Target, the heavy metal transport/detoxification protein from Thermodesulfobium: MKVYVSGMTCMHCKMTVERLFSQIDGVEKVEVDLTTGIVNVKSSKNISKEVLEKSLEDTAYKVEKVEY

Starting antibody Fv, with heavy (H:) and light (L:) chains each numbered sequentially: VH: EVQLVESGPALVKPTQTLTLTCSFSGFSLTEGLISISWIRQPPGKALEWLALILEYQGEDYITYSSSLKTRLTISKDTSKSQVVLTMTNMDPVDTATYYCARGQELPGSPGAAFDLWGRGTLVTVSS VL: QPVLTQPPSASGTPGQRVTISCSGSSSIIGDNSISWYQQVPGTAPKLLIYGDDKRPSGVPDRFSGSKSATSASLAISGLQSEDEADYYCAAHPSKDSLSWVFGGGTKLTVL

All structures and changes in binding were predicted by computation, and none was confirmed experimentally.

## Mutant 1

For the L:Asn32 to Asp mutant, predicted affinity held steady against the starting design, which remained the reference. In CDR-L1, the asparagine had only grazed target Thr9 and Cys10, and the aspartate made no persistent contact. So marginal an interaction apparently cost little to lose.

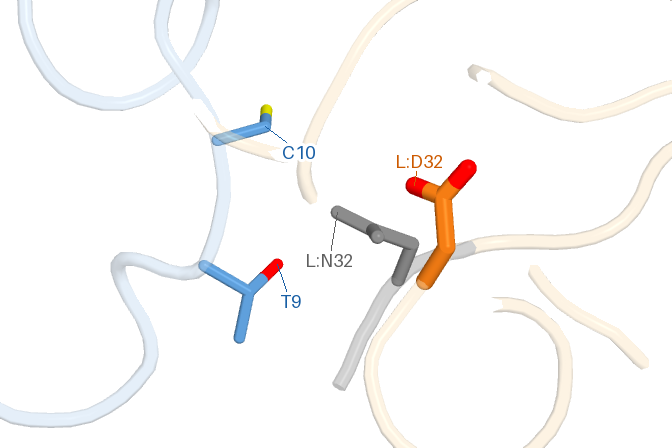
L:Asn32 to Asp near target Thr9 and Cys10, with the old side chain in gray, the new one in orange and target residues in blue. In every panel, a dashed line is a polar contact in that particular model; the text follows the consensus of the predictions, so the two can differ.

## Mutant 2

With H:Gly108 to Lys, predicted binding appeared enhanced, and this mutant became the reference. The CDR-H3 glycine had formed a backbone-to-backbone hydrogen bond with target Asp58. Lysine preserved it, packed against Asp58 and added a hydrogen bond to the backbone of Glu57. A long, positively charged side chain probably suited this acidic loop, although no salt bridge was modelled.

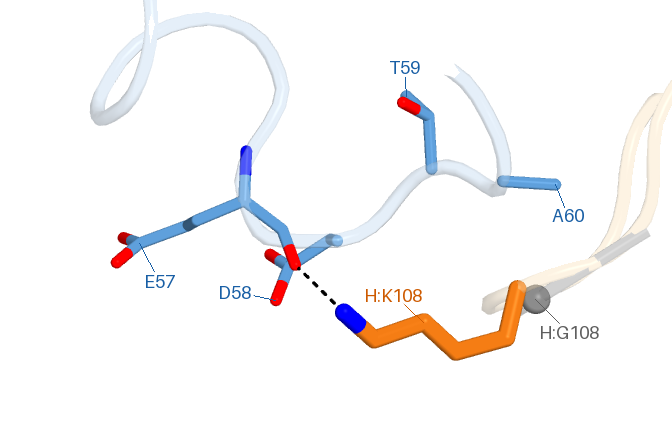
H:Gly108 to Lys beside target Glu57, Asp58, Thr59 and Ala60.

## Mutant 3

H:Leu54 to Pro sharply decreased predicted affinity relative to the reference and was discarded. Both residues packed against target Met15 from CDR-H2, but the surrounding contacts shifted. H:Leu33 lost its backbone hydrogen bond to target His12 and its packing on Met15, while H:Tyr56 lost its hydrogen bond to Glu18. New bonds from H:Tyr61 to Glu18 and H:Glu105 to His12 did not compensate. Proline, which restricts the backbone and lacks an amide hydrogen, may have displaced its neighbors.

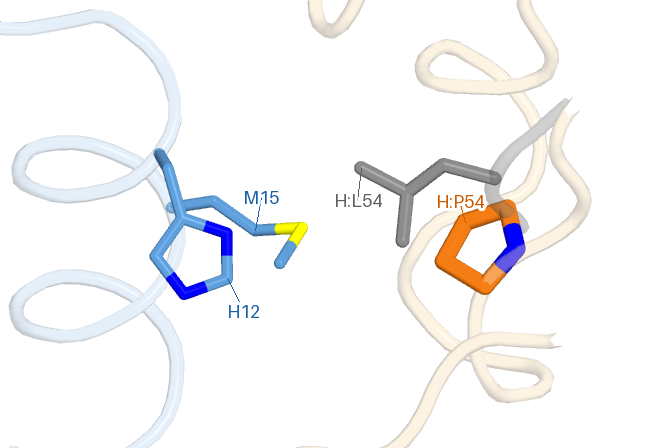
H:Leu54 to Pro near target His12 and Met15.

## Mutant 4

H:Tyr61 to Lys produced essentially no predicted change, and the reference was retained. Lysine packed against target Met15 as the CDR-H2 tyrosine had, presumably through its methylene groups. The contact therefore did not seem to require an aromatic ring.

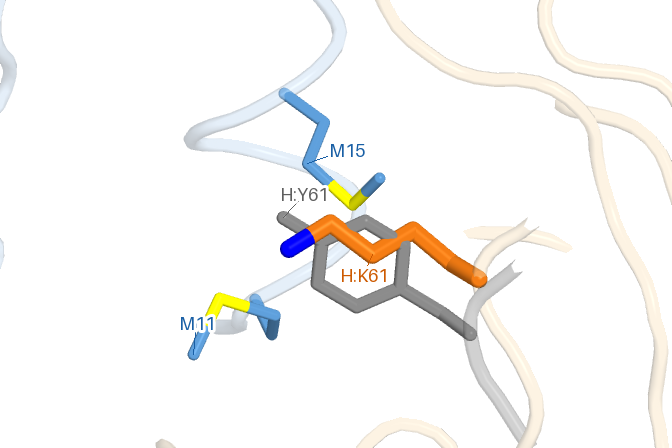
H:Tyr61 to Lys near target Met11 and Met15.

## Mutant 5

The H:Pro110 to Ile mutant was predicted to bind the target worse and was set aside. Isoleucine maintained the CDR-H3 proline's packing against target Ala60 and Tyr61 and also reached Gly7, so the contacts alone did not explain the decline. A bulky, β-branched residue may have fitted this part of the loop poorly.

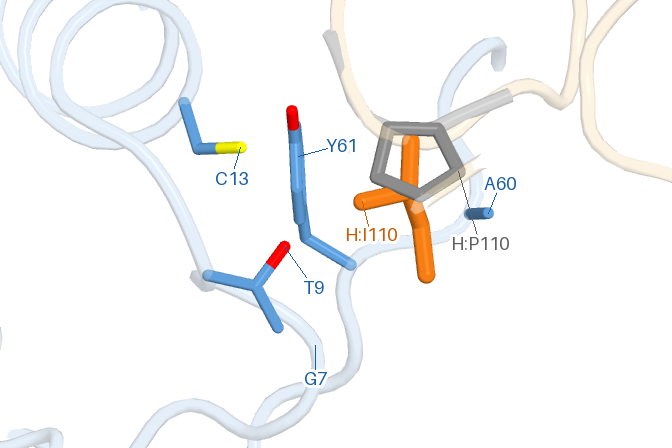
H:Pro110 to Ile with target Gly7, Ala60 and Tyr61.

## Mutant 6

Following H:Leu33 to Phe, H:Leu54 to Ser, L:Asp31 to Thr and L:Ser94 to Ala, predicted binding was greatly reduced, and the reference stood. In CDR-H1, H:Leu33 had packed along the target helix at His12, Met15, Thr16 and Arg19. Phenylalanine retained only the His12 and Met15 packing and lost the backbone hydrogen bond to His12. H:Ser54 no longer held Met15.

L:Thr31 kept the backbone hydrogen bond to target Thr9, neither residue at L:94 made steady contact, and H:Glu105 gained interactions with His12. Poorer hydrophobic coverage of the helix was a plausible cause, but no substitution was isolated.

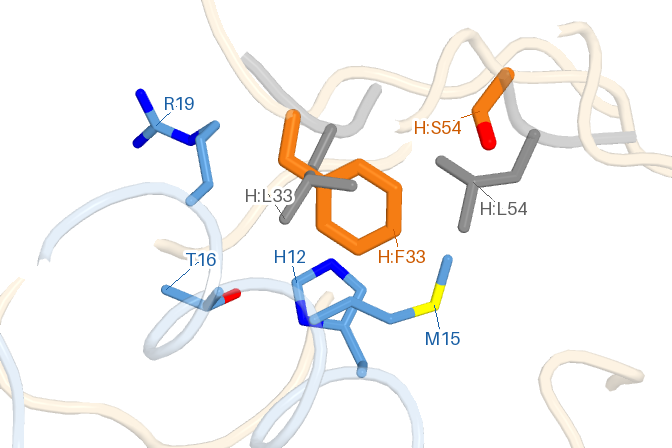
H:Leu33 to Phe and H:Leu54 to Ser against target His12, Met15, Thr16 and Arg19.

## Mutant 7

For the mutant combining H:Leu33 to Arg, H:Tyr56 to Trp, H:Ala112 to Glu and L:Asp31 to Asn, predicted affinity declined steeply, and it was not carried forward. Its position on the target could not be modelled reliably. In the reference, H:Leu33 and H:Ala112 had packed against target His12, H:Tyr56 had engaged Met15 and Glu18, and the L:Asp31 backbone had bonded to Thr9. Placing larger, charged groups at nonpolar packing sites may have been disruptive, though individual effects were unresolved.

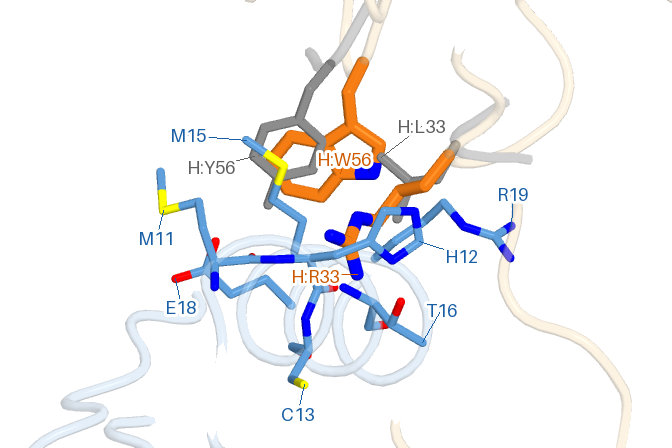
H:Leu33 to Arg and H:Tyr56 to Trp, superimposed on the reference pose, with target His12, Met15, Glu18 and Arg19.

## Mutant 8

In the presence of H:Glu105 to His, H:Lys108 to Gly, L:Asp31 to Ser and L:Ser97 to Asp, predicted binding appeared much diminished, leaving the reference unchanged. No dependable binding arrangement emerged. The set reversed the favorable lysine substitution and replaced the CDR-H3 glutamate that had hydrogen-bonded to target Thr16 and Tyr61. Either change could have mattered. The light-chain positions had supplied a backbone bond to Thr9 and a glancing contact with Met11.

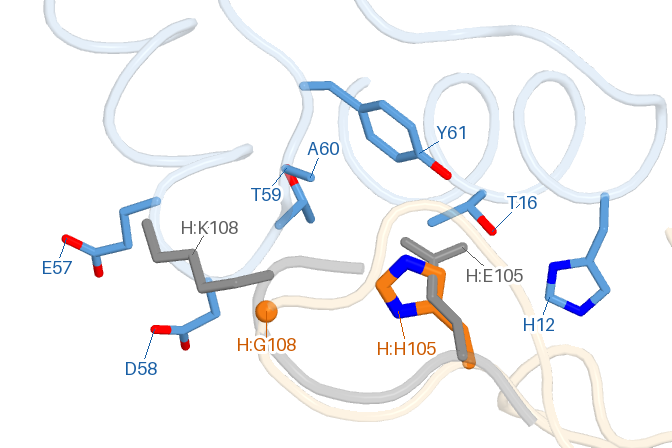
H:Glu105 to His and H:Lys108 to Gly with target Thr16, Glu57, Asp58 and Tyr61.

## Mutant 9

L:His92 to Glu increased predicted affinity and gave a new reference, which also retained H:Lys108. The CDR-L3 histidine had made no steady contact, whereas glutamate lightly touched target His12. Meanwhile, H:Leu33 lost its backbone bond to His12 and H:Leu54 its packing on Met15, suggesting that neither contact was indispensable. A carboxylate near the target histidine may have been electrostatically favorable, but the contacts did not clearly account for the gain.

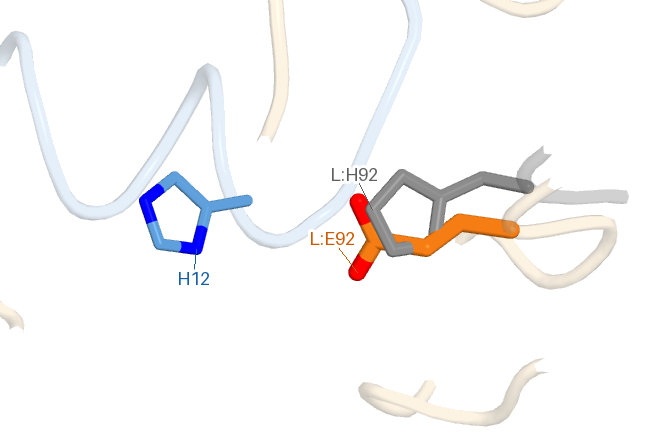
L:His92 to Glu near target His12.

## Mutant 10

Together, H:Leu33 to Trp, H:Tyr56 to Met, H:Pro107 to Arg and H:Pro110 to Arg caused a large predicted regression and were not adopted. The resulting complex was too uncertain for contacts to be assigned. The set enlarged the residue lying along the target helix, removed the hydroxyl available to Glu18, and replaced CDR-H3 prolines near Asp58, Ala60 and Tyr61. Crowding, lost hydrogen bonding and altered loop shape were all possible causes.

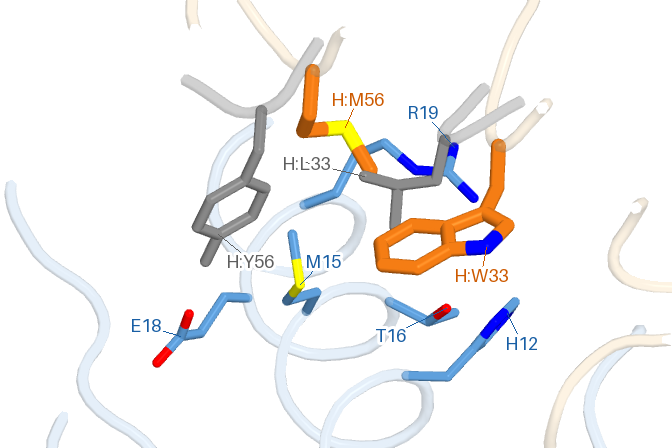
H:Leu33 to Trp and H:Tyr56 to Met with target His12, Met15, Glu18 and Arg19.

## Mutant 11

The mutant carrying H:Glu105 to His alone was predicted to bind far worse, so the glutamate was kept. It had both packed against and hydrogen-bonded to target Thr16 and Tyr61. Histidine kept a bond to Tyr61 but abandoned Thr16 and packed against Thr59. Nearby, the backbone bond to Tyr61 moved from H:Gly111 to H:Pro110, which lost its packing on that ring. Contacts gained by H:Leu33 with His12 and L:Lys95 with Thr9 were insufficient.

The flexible carboxylate side chain seemed to bridge the target's helix and loop as an imidazole could not. This substitution may also have contributed to the decline of mutant 8.

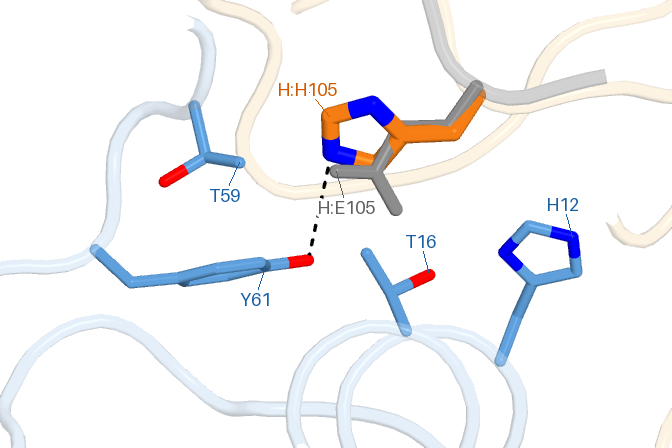
H:Glu105 to His with target His12, Thr16, Thr59 and Tyr61.

## Mutant 12

Following H:Gln57 to Arg, predicted binding was essentially unaltered, and the reference stayed in place. The CDR-H2 glutamine had brushed target Glu18, while the longer arginine hydrogen-bonded to the backbone of Val30 in a target strand. This bond brought no evident benefit, perhaps because it was offset by the cost of ordering a flexible side chain.

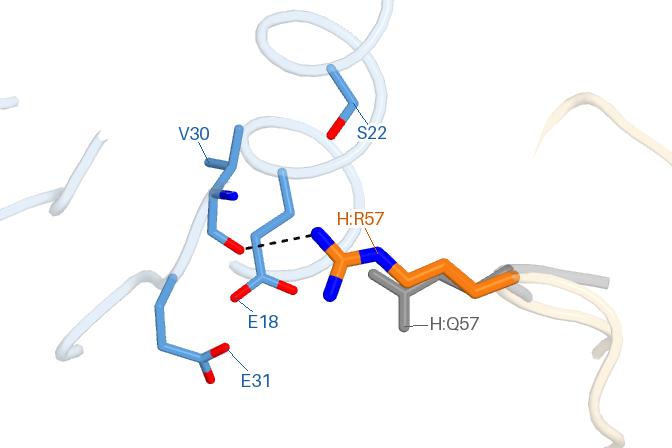
H:Gln57 to Arg near target Glu18, Ser22, Val30 and Glu31.

## Mutant 13

For the combination of H:Gln57 to Arg, H:Tyr61 to Val, H:Pro110 to Gly and L:Ser97 to Asp, predicted affinity improved, and all four substitutions entered the reference. H:Arg57 again bonded to the target Val30 backbone, H:Val61 preserved packing on Met15, and L:Asp97 only skimmed Met11, as serine had. H:Gly110 exchanged proline's packing for light contact with Cys13, Ala60 and Tyr61.

Elsewhere, H:Lys108 gained packing against target Thr59 and a hydrogen bond to its backbone, and L:Asp31 gained packing against Thr9. Glycine may have allowed CDR-H3 to settle more closely, consistent with the earlier penalty for isoleucine. However, only the arginine had been tested alone, with a neutral result, so no single substitution could be credited.

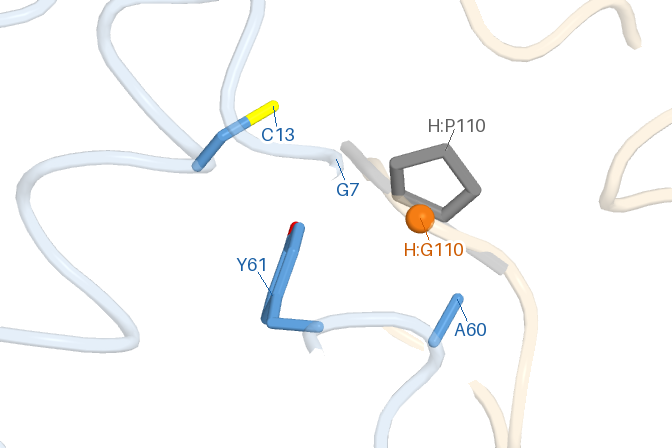
H:Pro110 to Gly with target Gly7, Cys13, Ala60 and Tyr61.

## Mutant 14

With L:Leu98 to Ile, predicted binding appeared diminished, and leucine was retained. Both isomers packed against target Met11, His12 and Met15 from CDR-L3. However, L:Asn32 lost a hydrogen bond that it made to Thr9 in the current reference, and L:Ser94 lost its backbone-to-backbone bond with Met11. Branching closer to the backbone may have shifted the light-chain loops.

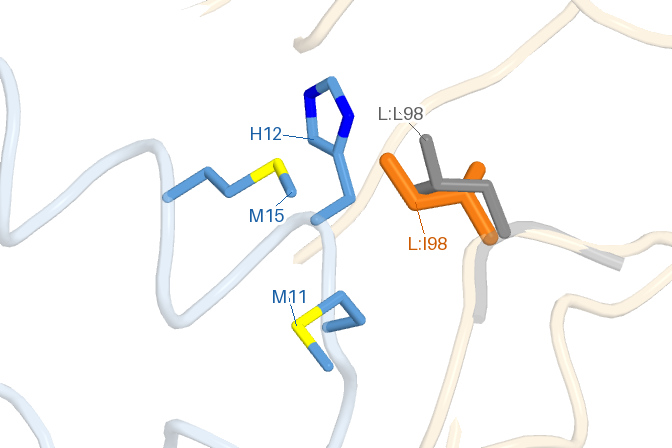
L:Leu98 to Ile against target Met11, His12 and Met15.

## Mutant 15

H:Tyr56 to Glu, H:Val61 to Pro, L:Asp31 to Ser and L:Leu98 to Phe together decreased predicted affinity markedly and were discarded. H:Glu56 still packed against target Met15 but lost the bond to Glu18, whose like charge may have repelled it. H:Pro61 made only faint contact with Met15, and L:Ser31 kept the backbone bond to Thr9 without the packing.

L:Phe98 contacted the same residues as leucine, yet the L:Ser94 bond to target Met11 disappeared, as it had with isoleucine. The H:Arg57 bond to Val30 was also lost. These effects could not be separated.

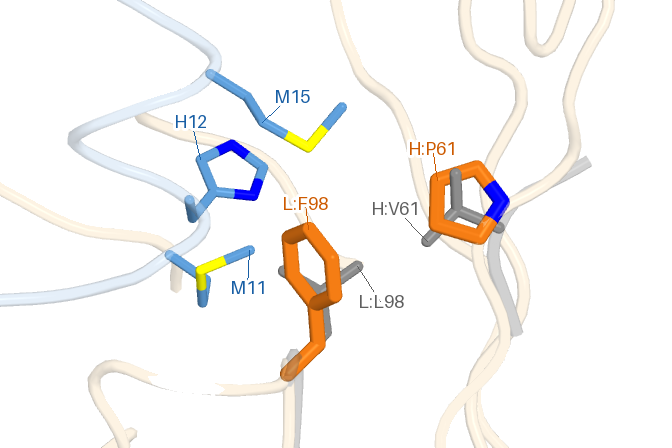
L:Leu98 to Phe and H:Val61 to Pro around target Met11, His12 and Met15.

## Final design and target preferences

Mutant 13 was the best design overall, with a confidently modelled interface and far better predicted binding than the start. It carried H:Gln57 to Arg, H:Tyr61 to Val, H:Gly108 to Lys, H:Pro110 to Gly, L:His92 to Glu and L:Ser97 to Asp.

Final sequence: VH: EVQLVESGPALVKPTQTLTLTCSFSGFSLTEGLISISWIRQPPGKALEWLALILEYRGEDVITYSSSLKTRLTISKDTSKSQVVLTMTNMDPVDTATYYCARGQELPKSGGAAFDLWGRGTLVTVSS VL: QPVLTQPPSASGTPGQRVTISCSGSSSIIGDNSISWYQQVPGTAPKLLIYGDDKRPSGVPDRFSGSKSATSASLAISGLQSEDEADYYCAAEPSKDDLSWVFGGGTKLTVL

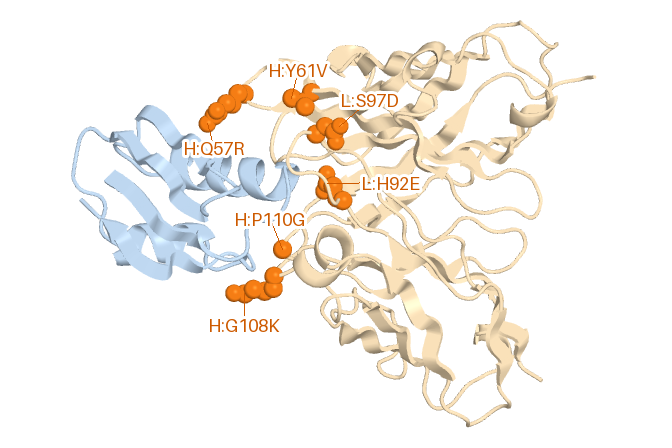
The final complex, with the target in pale blue, the binder in pale orange and side chains differing from the start as orange spheres.

The predictions favored nonpolar packing around target Met11, His12 and Met15, with leucines at H:33, H:54 and L:98 and alanine at H:112. H:Tyr56 combined Met15 packing with a hydrogen bond to Glu18, while H:61 accepted tyrosine, lysine or valine. The preferences at H:33, H:56 and H:112 rested only on combined substitutions.

The clearest polar preferences were glutamate at H:105, bridging target Thr16 and Tyr61, lysine at H:108, engaging the Glu57–Thr59 loop, and glutamate at L:92, near His12. Backbone hydrogen bonds from L:Asp31 to Thr9, L:Ser94 to Met11 and H:Gly111 to Tyr61 further supported the interface.

The predictions favored keeping H:110 compact and avoiding proline at H:54, histidine at H:105 and isoleucine at L:98. Every combination that enlarged H:Leu33 or replaced H:Tyr56 fared much worse. Overall, they favored additions that preserved the helix packing and the CDR-H3 bridge, since an extra contact alone did not reliably help.